The target is a bacterial SinR family protein.

Target sequence: MSKIFLITYDLKEPGQDYSDLYEAIKGLGDWQHPLESVWMVKVNDFIVAQNIYDTLRPQIDENDLLFIVDITDRNRQGWLSKTVWTWLNKE

Starting minibinder sequence: HPEDIGLPPSERAFRKRQRAAIVSPKREIREVKAAAGELNPKYAKARLAFLRLQIKIAKQKLQ

A model of the two together, with the target as the first chain:
């Protein structure tokens, strides 16, 4: 069983190398990057937002913003690629 | 499994899932280490750390 988390951020230094953050997000599991500041990841169902936060928070500066929400089976709508919607609707 | 003898069916199923939740990340750790020369080093470090965290959490749920 898996959960889907939405991960969003506001990174305050646009010229800075954030590759540690991006690779940490990819390391969580199967992922999509549908918007520039928004990722979606599939993780095992025993993972909670705090676990993802603890993994990602060290990869950003104190001025950066990070928000994580479980979107598993939530009412969702948007204008996104077919690939993302197919991925979201897979079990 | 000997530890499950006498437990209700829902508890047996839960413990079986938690044991499986340990086995899969242990296997993937071996696979990531074996492929390390082909992977982005930052990715490999991050993936290993998160797999180890998953094992830690799954073990805690069995206690």
């Amino acid at each position: 069983m898996s959960k889907i988390f939405l991960i969003t951020y506001d990174l305050k230094e646009p010229g800075q190398d954030y590759s540690d953050l991006y690779e940490a997000i990819k390391g969580l599991g199967d992922w999509q990057h549908p918007l520039e500041s928004v990722w979606m990841v599939k993780v095992n169902d025993f993972i909670v937002a705090q676990n993802i936060y603890d993994t990602l928070r060290p990869q950003i500066d104190e001025n950066d913003l990070l928000f994580i929400v479980d979107i598993t089976d939530r009412n969702r709508q948007g204008w996104l690629s077919k690939t993302v919607w197919t991925w979201l609707n897979k079990e | 499994h000997p530890e499950d003898i006498g437990l209700p069916p829902s508890e047996r199923a839960f413990r079986k899932r938690q044991r499986a939740a340990i086995v899969s990340p242990k296997r993937e750790i071996r696979e990531v280490k074996a492929a390390a020369g082909e992977l982005n080093p930052k990715y490999a470090k991050a993936r290993l750390a998160f797999l180890r965290l998953q094992i830690k959490i799954a073990k805690q749920k069995l206690q």

All structures and binding outcomes here are computed predictions, not measurements.

## Step 1: F50->I

F50, in the binder's second helix, rests against target L28, I47 and T55. With isoleucine here, the design is predicted to bind far worse than the starting sequence, which remains the reference.

I50 keeps only target L28. Binder A46 and L53 pick up contacts, but binder K42 loses several, including its salt bridge to target D20. The shorter, branched side chain probably cannot span the surface that the ring covers.

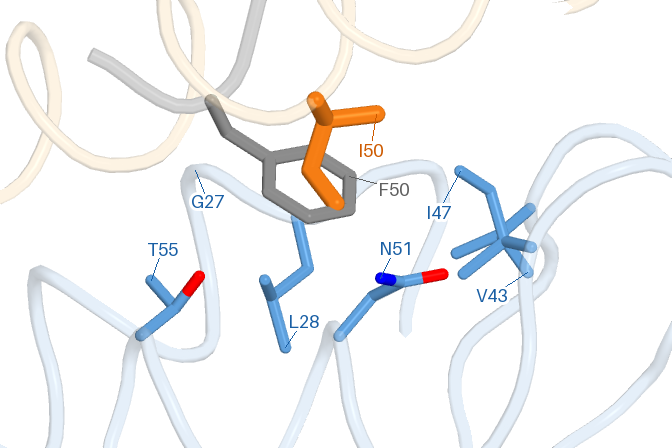
F50->I, with the old side chain in gray, the new one in orange, and target residues including L28, I47 and T55 in blue. These views use one predicted model apiece and draw its polar contacts as dashes; the text follows the consensus of the predictions, so the two can differ.

## Step 2: R47->Q

Binder R47, in helix 2, lies against target G27 and hydrogen-bonds to the backbone of G27 and L28. Predicted binding is far worse after the replacement, and arginine stays.

The variant cannot be placed reliably on the target. Glutamine may lack the reach and hydrogen-bond donors to engage that backbone as arginine does.

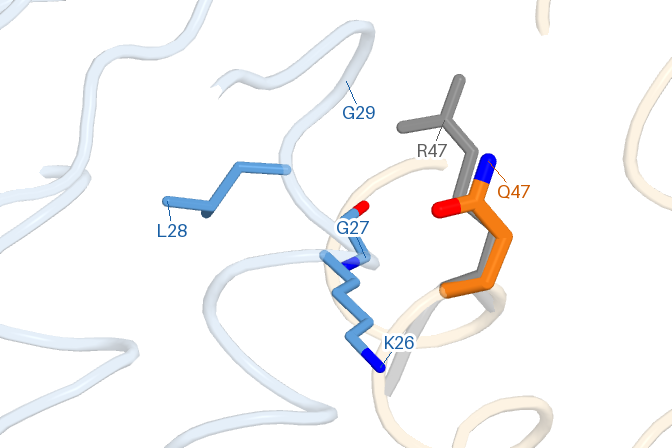
R47->Q, overlaid on the reference pose beside target K26, G27, L28 and G29.

## Step 3: I57->W

Further along helix 2, I57 touches target F46. The tryptophan variant is predicted to bind much worse and is dropped.

W57 meets target I47 and N51 instead of F46. The bulky ring apparently does not fit where isoleucine sits, and its new contacts seem a poor substitute.

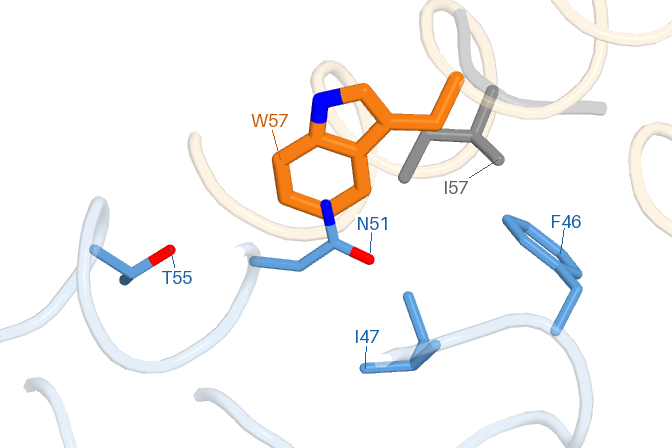
I57->W with target F46, I47, N51 and T55.

## Step 4: Q54->H

Q54, in binder helix 2, hydrogen-bonds to target N44 and leans on F46. Histidine makes modelled binding far worse, so the reference stands.

H54 keeps the hydrogen bond and fits against target N44, F46 and I47, while binder A58 also reaches F46. These contacts do not explain the loss, though a rigid ring may be harder to accommodate than a flexible chain.

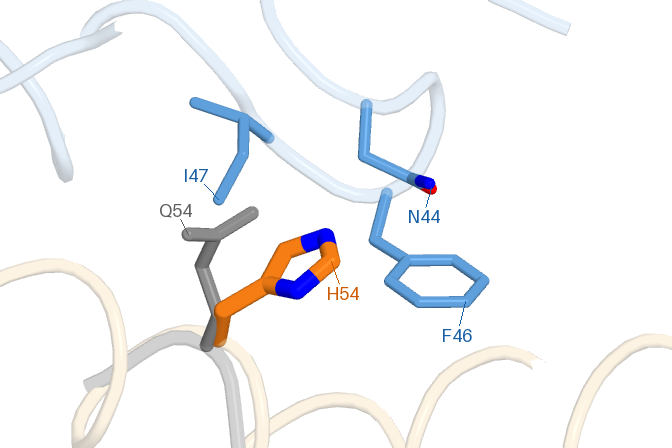
Q54->H beside target N44, F46 and I47.

## Step 5: A21->T

From the binder's first helix, A21 also touches target F46. The threonine variant is predicted to bind about as well as the reference and is not carried forward.

T21 makes the same contact, suggesting room for a slightly larger side chain but no benefit from it.

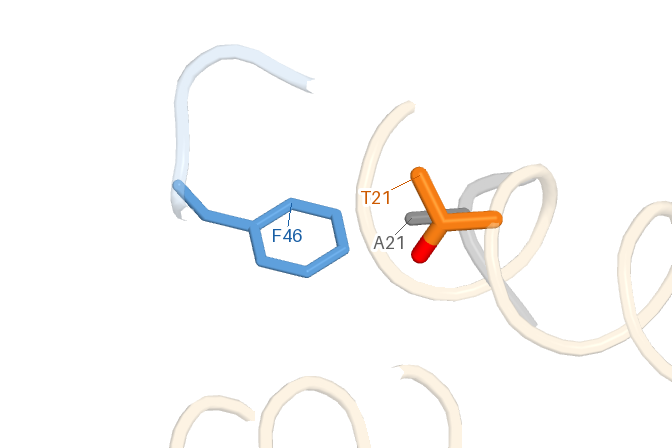
A21->T next to target F46.

## Step 6: K42->Y

Binder K42, early in helix 2, forms salt bridges with target D17 and D20, hydrogen-bonds to S19, and lies along D20 and E23. The prediction for tyrosine is far worse binding, and lysine is retained.

No dependable bound arrangement emerges. A neutral ring cannot form salt bridges, so the likely cause is the loss of positive charge facing this acidic patch.

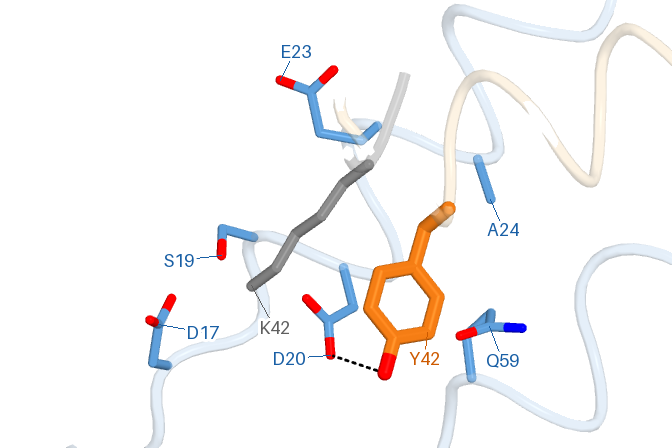
K42->Y with target residues including D17, S19, D20 and E23.

## Step 7: P25->N

P25, in binder helix 1, has no consistent contact with the target. With asparagine, the design is predicted to bind better and becomes the reference.

N25 only grazes target N44. Elsewhere, binder R17 gains a salt bridge to target D45, and binder Q54 reaches target I47. The benefit may be indirect: proline restricts the backbone, and removing it could let the helices settle more favorably.

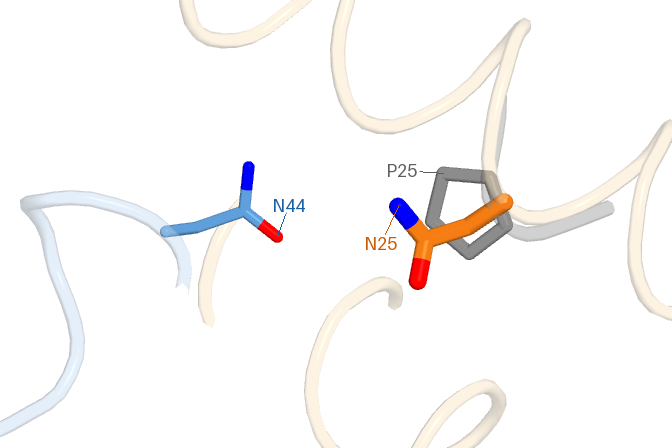
P25->N near target N44.

## Step 8: I57->K

Lysine replaces binder I57, a nonpolar neighbor of target F46. This variant is predicted to bind far worse than the reference and is set aside.

Its position on the target is too uncertain to assign contacts. Together with step 3, the result suggests that this site suits a compact hydrophobic side chain over a bulky or charged one.

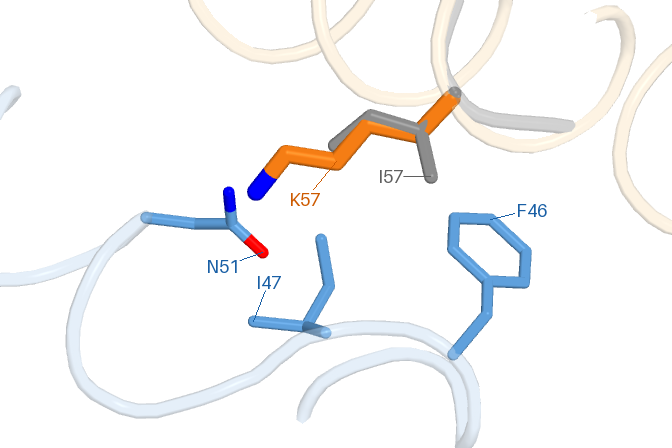
I57->K, overlaid on the reference pose with target F46, I47 and N51.

## Step 9: Q54->E

Binder Q54 now touches target F46 and I47 while hydrogen-bonding to N44. Better binding is predicted with glutamate, which joins N25 in the reference.

E54 has the same partners, so contacts alone do not account for the gain. Unlike histidine, glutamate preserves glutamine's shape, and its charged carboxylate may accept a stronger hydrogen bond from target N44.

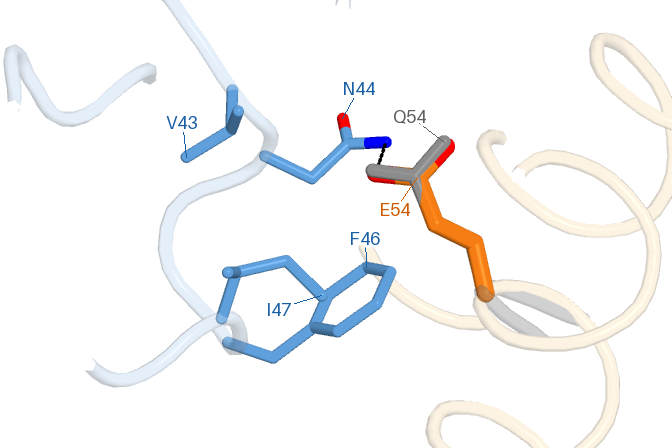
Q54->E among target V43, N44, F46 and I47.

## Step 10: H1->N

H1 sits in the binder's N-terminal loop, without lasting target contact. Predicted binding is essentially unchanged by the replacement, and the reference keeps histidine.

N1 does not engage the target either, which probably explains the indifference.

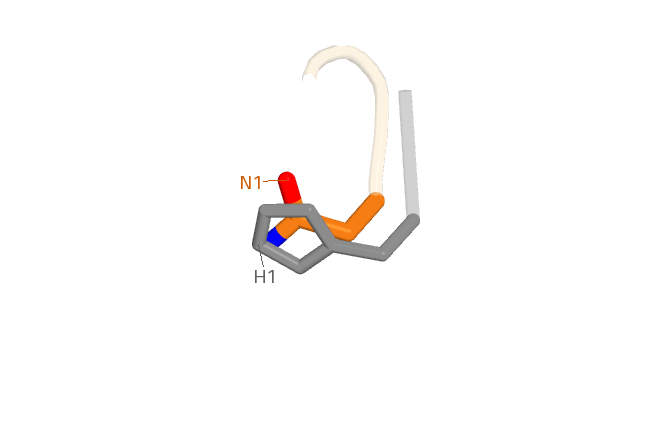
H1->N, with no target residue close enough to draw.

## Step 11: N40->S

N40, in the loop before binder helix 2, rests on target E23. The serine variant is predicted to bind worse and is not kept.

S40 hardly reaches target E23, and binder Y43 loses its own contact with that residue. Serine may be too short to support this edge of the interface.

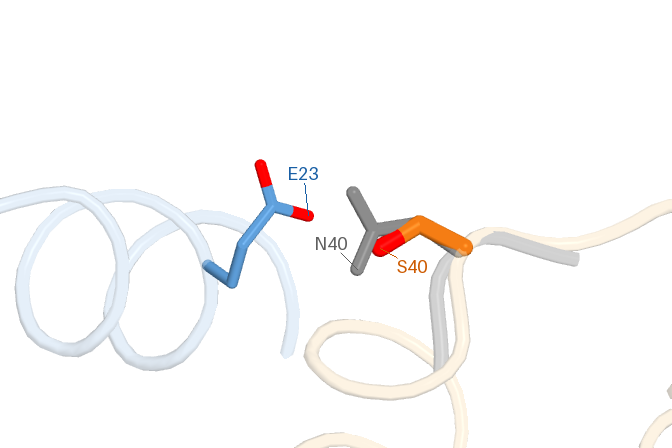
N40->S beside target E23.

## Step 12: Q18->L

In the reference, Q18 of binder helix 1 lies against target F46. Leucine gives a design that is predicted to bind better, and it is carried forward with N25 and E54.

L18 still touches target F46, and binder K61 regains the F46 contact it has in the starting design. A hydrocarbon side chain plausibly suits the aromatic ring better than a polar amide does.

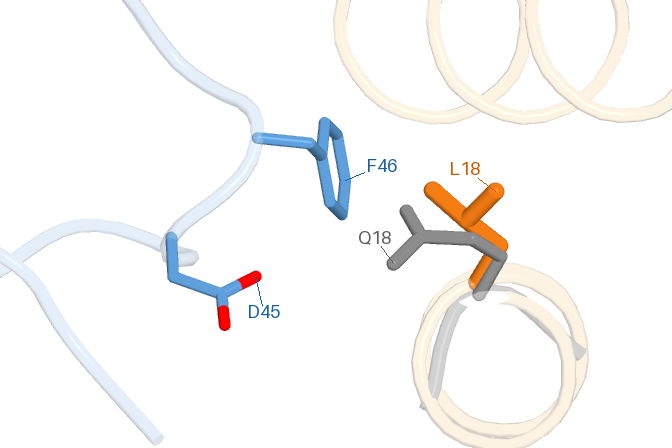
Q18->L with target D45 and F46.

## Step 13: F50->L

Binder F50, now in contact with target L28 and I47, is exchanged for leucine. Binding is predicted to be far worse, so phenylalanine stays.

L50 holds only target L28, and binder K42 loses its salt bridge to target D17. As with isoleucine, less coverage here accompanies disruption at the acidic patch. Hydrophobicity alone seems insufficient without the ring's size and shape.

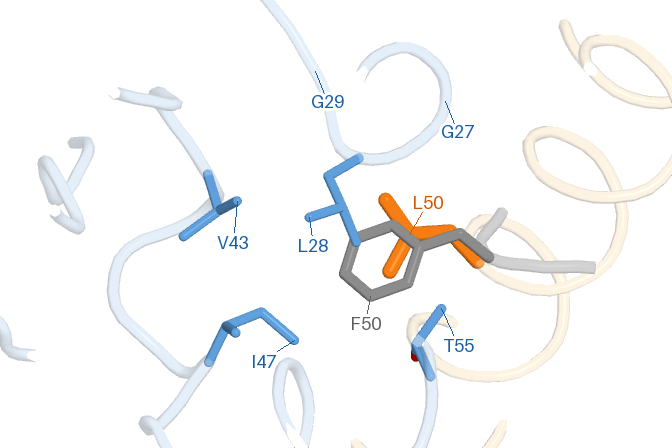
F50->L with target residues including L28, V43, I47 and T55.

## Step 14: Y43->K

Y43, in binder helix 2, spreads across target E23, K26 and G27. The lysine variant is predicted to bind worse, leaving the reference as it is.

K43 merely brushes target E23. Binder A46 gains a contact with E23, but binder N40 loses one, and binder K42 loses its salt bridge to target D17 and its packing against D20. Tyrosine's broad face probably matters more here than a possible charge pairing.

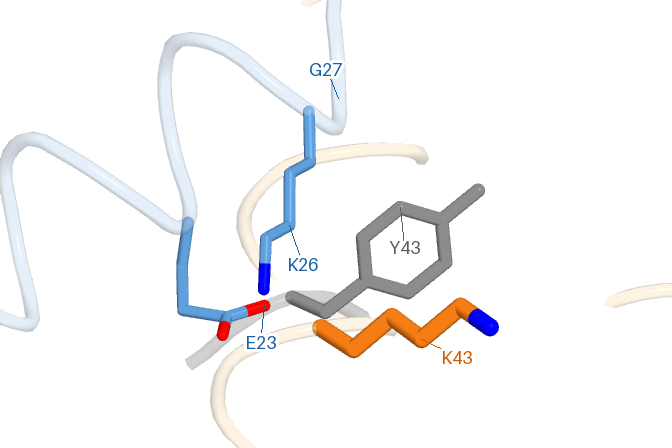
Y43->K beside target E23, K26 and G27.

## Step 15: F14->K

F14, in binder helix 1, touches target F46. Lysine leaves predicted binding about the same and is not adopted.

K14 has no persistent target contact, so the original ring-to-ring contact appears to contribute little.

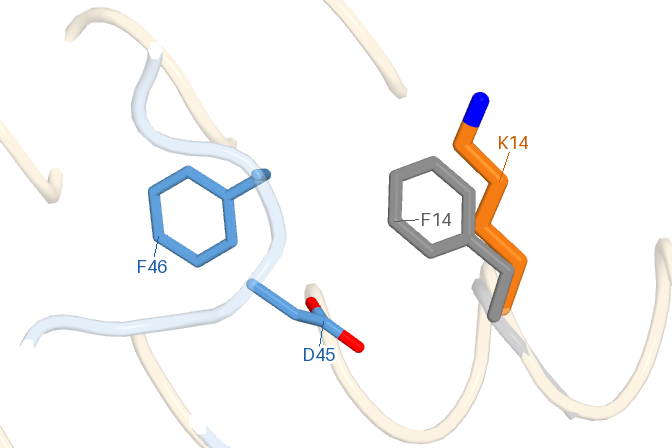
F14->K near target D45 and F46.

## Step 16: A21->G

This replacement removes the methyl group with which binder A21 meets target F46. The design is predicted to bind worse, and alanine remains.

G21 no longer holds a contact with the target. Since threonine is tolerated, a small side chain seems to be enough. Glycine offers none and may also loosen helix 1.

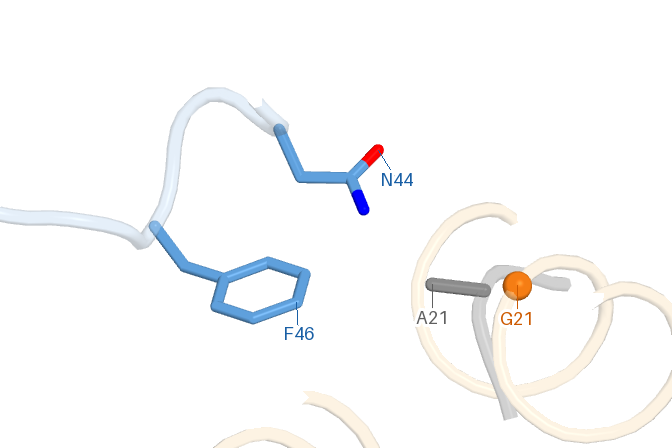
A21->G with target N44 and F46.

## The resulting design

The best design carries P25->N, Q54->E and Q18->L. It is predicted to bind far better than the starting design, with a confidently modelled interface.

Final sequence: HPEDIGLPPSERAFRKRLRAAIVSNKREIREVKAAAGELNPKYAKARLAFLRLEIKIAKQKLQ

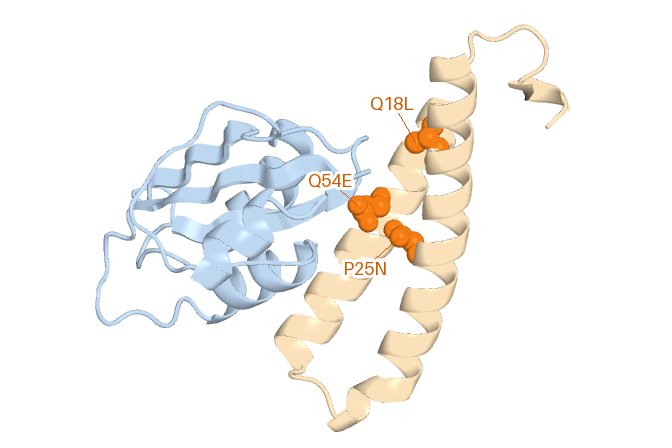
The whole final complex, with the target in pale blue, the binder in pale orange, and side chains that differ from the start as orange spheres.

## What the target wants

The predictions favor an interface carried mainly by binder helix 2. At one end, they prefer positively charged K42 facing target D17 and D20, with N40 and aromatic Y43 against target E23. In the middle, they favor the long hydrogen-bond donor R47 at the backbone of target G27 and L28, and the ring of F50 spanning target L28 and I47.

Around target F46, the preferred binder residues are compact, hydrophobic I57, nonpolar L18, and alanine or threonine at 21, with E54 also hydrogen-bonding to target N44. Asparagine is favored over proline at binder position 25, while positions 1 and 14 tolerate the replacements tried.

In the binder, the predictions argue against aliphatic substitutes at 50, tryptophan or lysine at 57, histidine at 54, tyrosine at 42, lysine at 43, and shortening the side chain at 21, 40 or 47.